Designing a nanobody against a ribonuclease P protein

How does a binder grip a surface that mixes aromatic rings, small hydrophobic side chains, strand backbone and positive charges? Each calls for a different partner, and all lie close together at this site on the ribonuclease P protein component of an Oscillospiraceae bacterium.

Target sequence: MKRYISIKENKDFKRLYFRGKSFVDPCFVMYVAKGKKGKTRIGITAGKKIGCAVCRNRAKRLIRAAFSSLANRITPGYDFIFVARIRMLEKKSYTIAEGMEKHLRAAGVWCEIPSD

Starting nanobody: QVQLVESGGGLVQPGGSLRLSCAASGRDFSYLTINWVRQPPGKGLEWVSGIHGTSGEKTYADSVEGRFTIIRDNDKKMVYLQMTSLKTEDTAVYYCAKGPPELPLSFLEYEGQGTQVTVSS

In silico complex, binder last:
Amino acid sequence: MKRYISIKENKDFKRLYFRGKSFVDPCFVMYVAKGKKGKTRIGITAGKKIGCAVCRNRAKRLIRAAFSSLANRITPGYDFIFVARIRMLEKKSYTIAEGMEKHLRAAGVWCEIPSD
Amino acid sequence: QVQLVESGGGLVQPGGSLRLSCAASGRDFSYLTINWVRQPPGKGLEWVSGIHGTSGEKTYADSVEGRFTIIRDNDKKMVYLQMTSLKTEDTAVYYCAKGPPELPLSFLEYEGQGTQVTVSS
């Protein structure tokens, strides 16, 4: 069972873009805001500037893999949108995860003791 | 909810300078990503510049880089656009807008009336 839910509604993407905190990484921009109590939700945007559909799907897979590797460390009750940046295509998911952890800590949504 | 109101436009000669202001009302301004967009006469909207809330990272359209500076003052809840070396093609209504500068204009939200900048002899 996944530790997180995919954001599906356009209104949730817009809320995060317009009212969420942004954290800029060389590989992505993370938007974060409070969401439903006890839930962790993630949305991913890979715009046409990333490249073709194959490149956009790879970017999404990299973000999902990185986020999944950290999911047991994330404080519940927050929504995240990740906007892919082209530099991530040359990186592996563990490198993406290292940057992601830095920003999750900066956002104050990181648990030092993992939940299992 | 944050509302944005633009001001500071006017008539200026080519080569001149002008500073636009974007005043915010409401909470949580310091975390928001703010952009300037403009609409030249008879043309569609174009993105000018953006500044991220937490990081302060600034981005600019190629047509204005080196001439325009976006500035954020979280204490005053203001974002400014300092324009220098103005050209006639900079004539437009300027709007400030919320949203991600990394995505197309359709992902931005703007509510104000804008502020008119006219660059002419």

Every structure here is computed, and each swap's effect is inferred from that modelling rather than measured. Residues are numbered sequentially along each chain, without an antibody numbering scheme. Each step is made on the best design so far and compared with it.

Step 1. What does Y31L/L32F/T54S do to the starting nanobody? Prediction: It comes out behind and is dropped. Beforehand, binder Tyr31 rests on target Lys21 and binder Leu32 on target Arg19, while binder Thr54 touches target Phe23 and hydrogen-bonds to the backbone of target Ser22. The variant cannot be placed reliably, so which swap hurts is unclear.

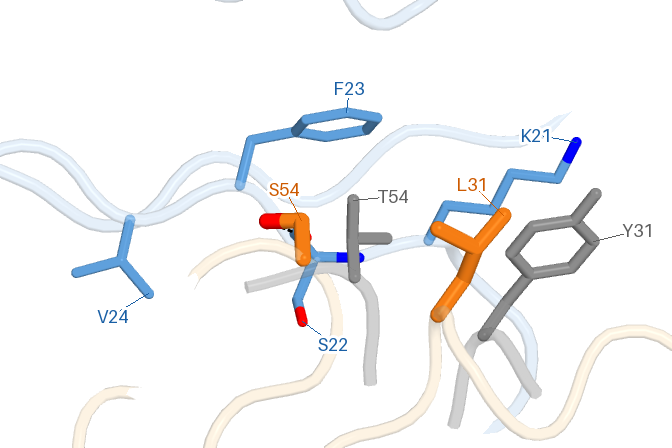
Y31L/T54S beside target Lys21, Ser22, Phe23 and Val24, with old side chains gray, new ones orange and target residues blue. Here and below, any dashes link polar atoms that lie close in one sampled model; some don't hold up in repeat predictions, and the text doesn't count them.

Step 2. How does F107Y/E109K fare? Prediction: The pair comes out ahead and is carried forward. Binder position 107 still lies against target Tyr17, and position 109 against target Phe18, both on a helix. Since the partners are unchanged, trading an acid for a base or adding a hydroxyl may matter, but the contacts do not show how.

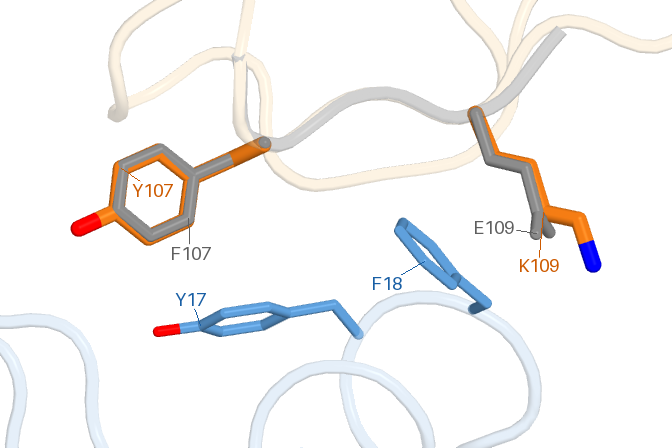
F107Y/E109K with target Tyr17 and Phe18.

Step 3. What follows from T33I/H52S/L105P? Prediction: This design moves ahead, and all three swaps stay. Binder Thr33 and His52 both give up hydrogen bonds to target Ser22. The new Ile33 packs against target Ser22 and Val24, while the smaller Ser52 keeps target Val24 but loses Val29. Binder position 105 has no lasting contact either way.

Nearby, binder Tyr31 gains contact with target Phe23 and hydrogen-bonds through its backbone to target Ser22, including a backbone-to-backbone link. Binder Leu32, Ser55 and Glu102 lose their respective contacts with target Arg19, Val24 and Val29. The binder may now fit the target strand more closely, though no single swap can take the credit.

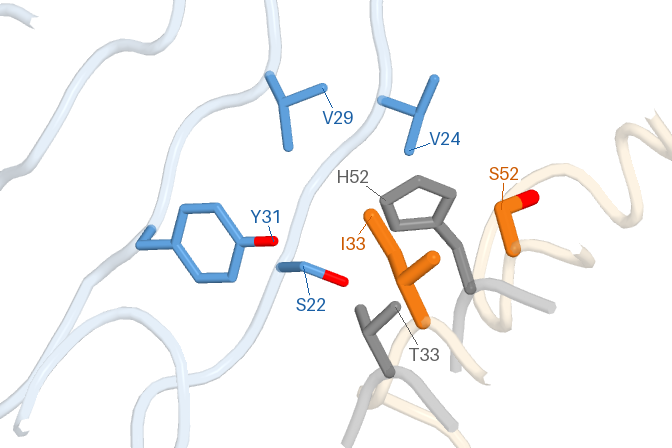
T33I/H52S with target Ser22, Val24, Val29 and Tyr31.

Step 4. What happens with L108D alone? Prediction: It falls far behind, so leucine stays. Binder Leu108 only grazes target Phe18, and aspartate finds no steady partner. Elsewhere, binder Ile33, Lys98 and Tyr107 gain contacts, but binder Thr54 leaves target Phe23, binder Glu102 leaves target Val83, and the backbone of binder Pro101 loses its hydrogen bond to target Lys49. Such scattered changes suggest that a hydrophobic residue at 108 helps position the binder's long loop.

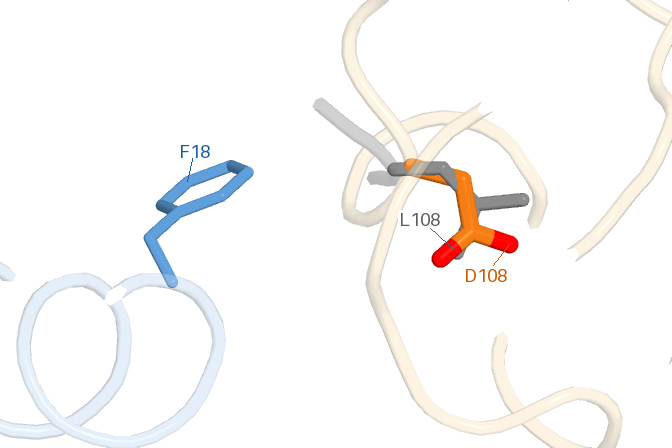
L108D beside target Phe18.

Step 5. Where does L103V/K109D land? Prediction: Far behind the best design so far, and it is discarded. Binder Val103 still meets target Tyr17, and binder Asp109 still meets target Phe18. Shorter side chains or the reversed charge could be responsible, but the contacts alone do not explain the drop.

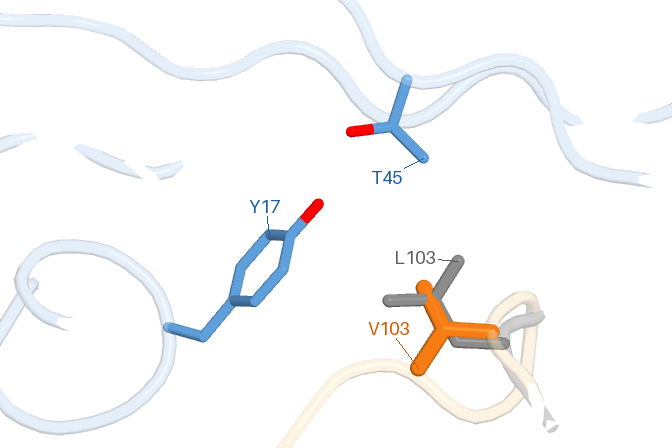
L103V with target Tyr17 and Thr45.

Step 6. What about I33T/K109D? Prediction: The pair comes out far behind and is not kept. Beforehand, binder Ile33 covers target Ser22 and Val24, and binder Lys109 lies on target Phe18. Afterwards no dependable complex emerges. K109D is shared with step 5, which makes it a suspect without isolating it.

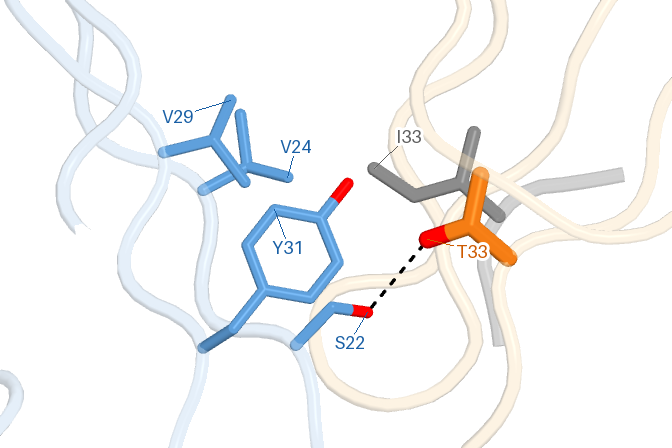
I33T with target Ser22, Val24, Val29 and Tyr31.

Step 7. How does I33S do by itself? Prediction: It trails by a wide margin, and isoleucine remains. With serine in place of the side chain that covers target Ser22 and Val24, the binder's placement becomes uncertain. This single swap suggests that the current design relies on nonpolar bulk against that strand.

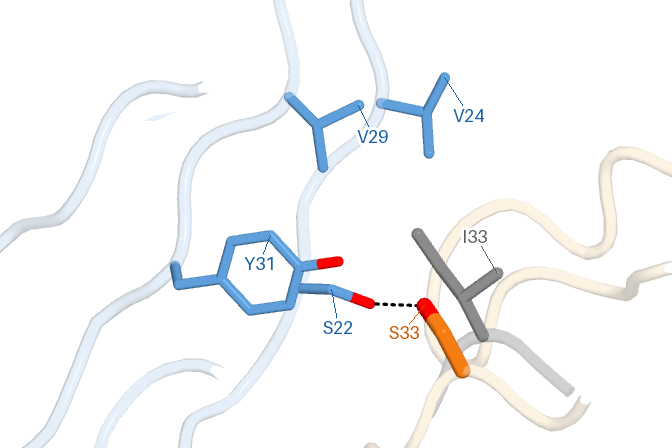
I33S with target Ser22, Val24, Val29 and Tyr31.

Step 8. What is the effect of S30R/T54L? Prediction: It comes out ahead and becomes the best design so far. Binder position 30 has no steady target partner as serine or arginine. Position 54 stays against target Phe23, where leucine plausibly offers the ring more nonpolar surface than threonine does, although the two swaps are not tested separately.

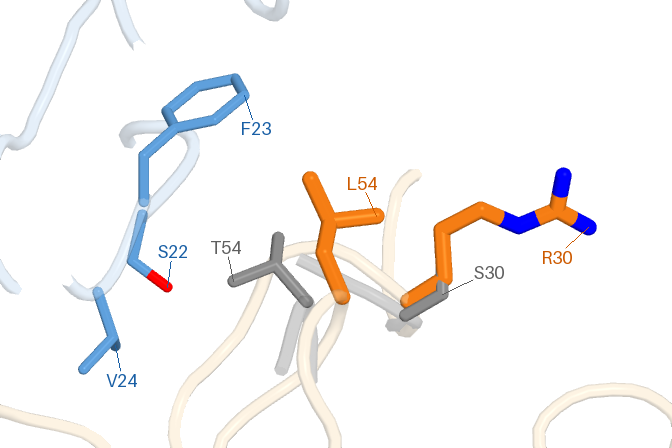
S30R/T54L with target Ser22, Phe23 and Val24.

Step 9. How does I33T/S52E compare? Prediction: It finishes far behind and is set aside. Binder Ile33 and Ser52 both touch target Val24, and their replacements yield no trustworthy arrangement. Losing hydrophobic surface while bringing a charge beside valine is a likely cause. The starting nanobody accommodates Thr33 alongside His52, so tolerance for threonine may depend on its neighbours.

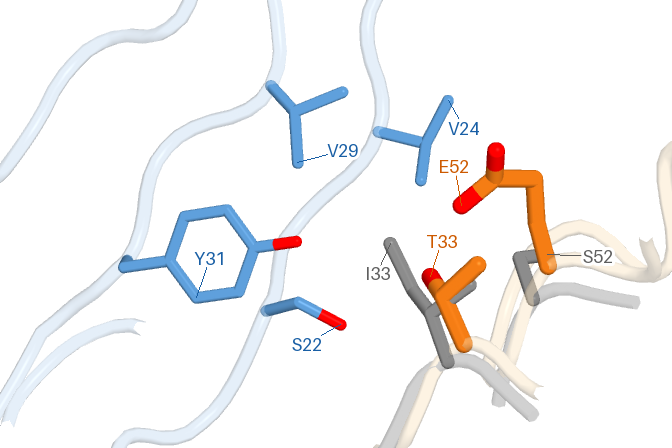
I33T/S52E with target Ser22, Val24, Val29 and Tyr31.

Step 10. What comes of S52N/L54I? Prediction: The variant comes out behind, leaving the design unchanged. Binder position 52 still touches target Val24, and position 54 still touches target Phe23. The larger asparagine or isoleucine's branch near the backbone may fit less comfortably, but the contacts do not settle it.

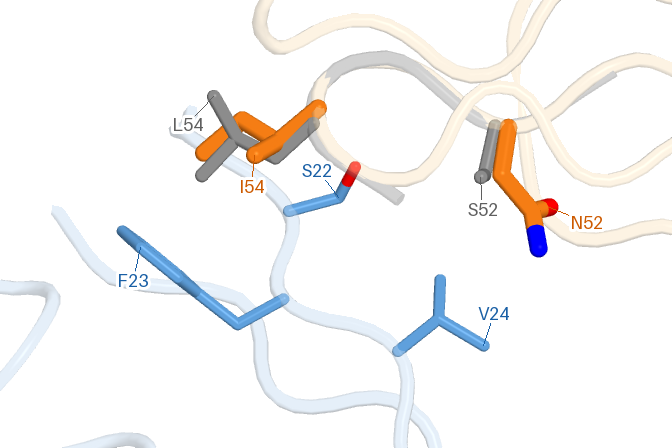
S52N/L54I with target Ser22, Phe23 and Val24.

Step 11. Where does L108F leave the design? Prediction: Ahead, and the swap is kept. Like leucine, binder Phe108 only brushes target Phe18, but binder Leu103 now reaches target Thr45. The benefit may therefore be indirect, with the larger hydrophobic side chain supporting the loop, which would also fit the result for aspartate.

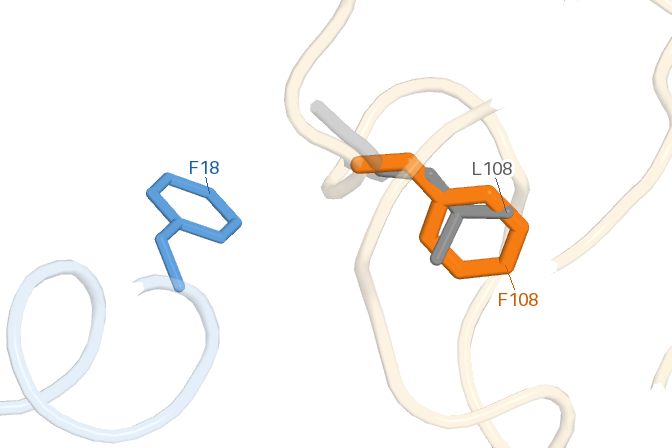
L108F beside target Phe18.

Step 12. What does K98Y/G99V/K109Y bring? Prediction: It drops far behind, and none of it is retained. Beforehand, binder Lys109 lies on target Phe18, binder Lys98 skims the same ring, and binder Gly99 just reaches target Tyr31. The variant has no reliable docked position. Crowding or the loss of two positive charges could each contribute.

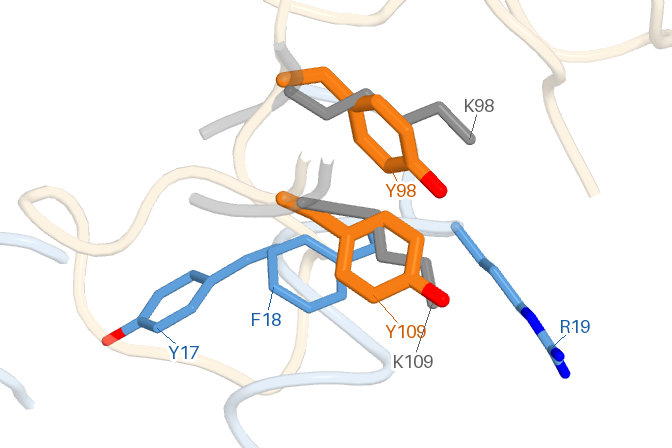
K98Y/K109Y laid onto the earlier design's pose, with target Tyr17, Phe18 and Arg19.

Step 13. How does E102D/L103G turn out? Prediction: It comes out far behind and is abandoned. Binder Glu102 lies against target Val83 and forms a salt bridge with target Arg85, whereas the shorter aspartate merely grazes target Lys49. Glycine at 103 gives up leucine's contacts with target Tyr17 and Thr45. Binder Tyr107 gains target Lys14, but binder Ile33 loses target Val24 and binder Pro100 loses target Val83. Side-chain reach probably matters at one or both swapped positions.

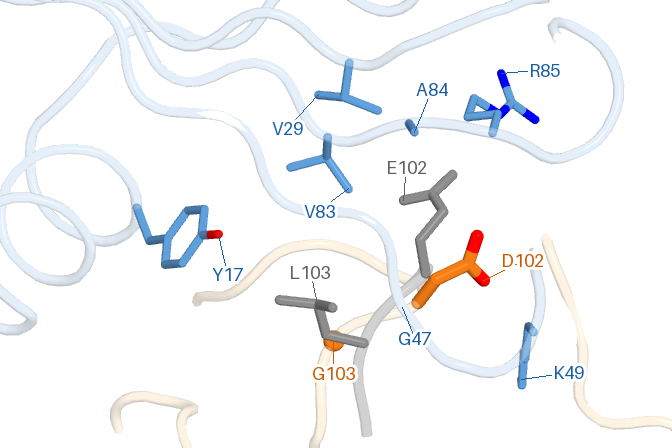
E102D/L103G with target residues including Tyr17, Lys49, Val83 and Arg85.

Step 14. What does G99A change? Prediction: It puts the design behind, so glycine stays. Binder Gly99 lightly touches target Tyr31. Alanine also brushes target Tyr17 and Phe18, but binder Leu103 loses target Thr45. The added methyl may nudge the loop or restrict a backbone shape that glycine allows.

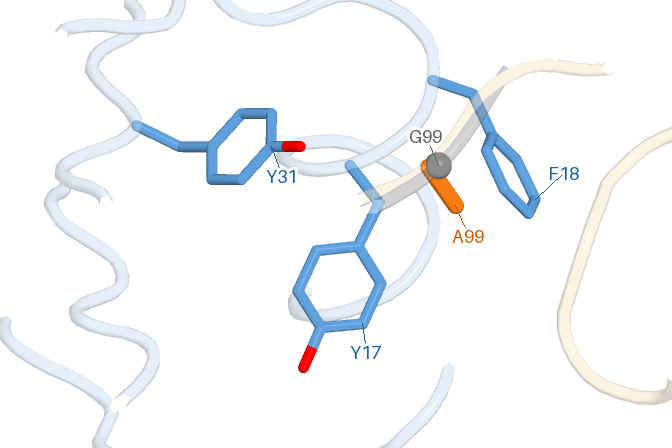
G99A with target Tyr17, Phe18 and Tyr31.

Step 15. And L32I/S55R? Prediction: It comes out about level and is not adopted. Binder Ile32 skims target Phe18, Gly20 and Ser22 just as leucine does. Binder position 55 trades a faint contact with target Val24 for an arginine near target Lys102, a meeting of like charges with no evident net cost.

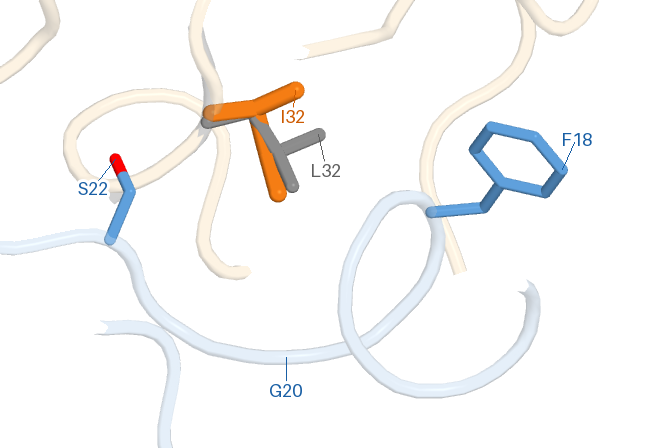
L32I with target Phe18, Gly20 and Ser22.

Step 16. What results from F108V/K109F? Prediction: The pair lands far behind and is left out. Binder Phe109 touches target Lys14 and Tyr17 as well as lysine's partner, Phe18, while binder Val108 loses the light touch on that ring. Weaker loop support or the missing charge may outweigh the wider contact.

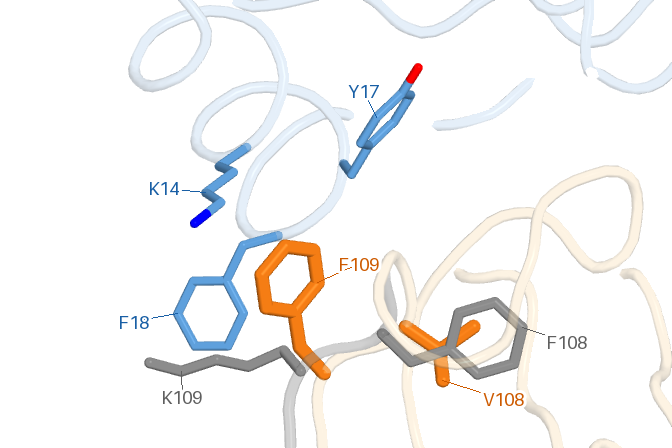
F108V/K109F with target Lys14, Tyr17 and Phe18.

The best design overall is the one from step 11, carrying S30R/T33I/H52S/T54L/L105P/F107Y/L108F/E109K. It comes out far ahead of the start in the prediction, with a confidently modelled interface.

Final sequence: QVQLVESGGGLVQPGGSLRLSCAASGRDFRYLIINWVRQPPGKGLEWVSGISGLSGEKTYADSVEGRFTIIRDNDKKMVYLQMTSLKTEDTAVYYCAKGPPELPPSYFKYEGQGTQVTVSS

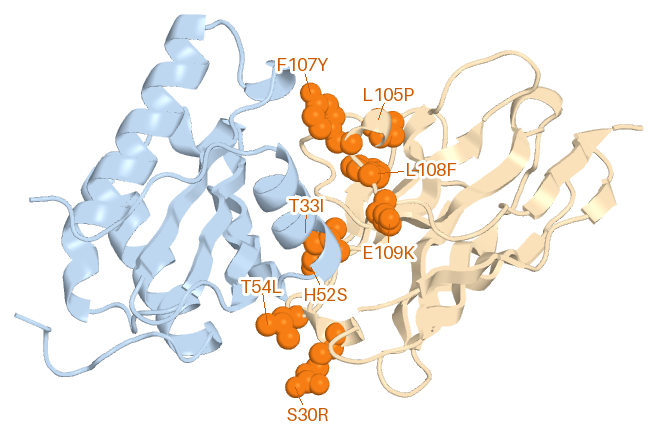
The whole final complex, with the target pale blue, the binder pale orange and side chains that differ from the start as orange spheres.

What does this target want from a binder? Along the target strand from Lys21 to Val24, the predictions favor backbone hydrogen bonds from binder Tyr31, with hydrophobic Ile33, small Ser52 and nonpolar Leu54 alongside. In the binder's long loop, they favor keeping Pro100 and Leu103 against target Tyr17, the Pro101 backbone bonded to target Lys49, and Lys109 on target Phe18. Binder Glu57 and Glu102 supply the acids that pair with target Arg85. Glycine at binder position 99 and a large hydrophobic ring at 108 are preferred even though both scarcely touch the target.

The clearest things to avoid, each modelled alone, are serine at binder position 33, aspartate at 108 and alanine at 99. Shortening 102 or 103, enlarging Ser52 and replacing Lys109 also look unfavorable, though that evidence comes only from combined swaps.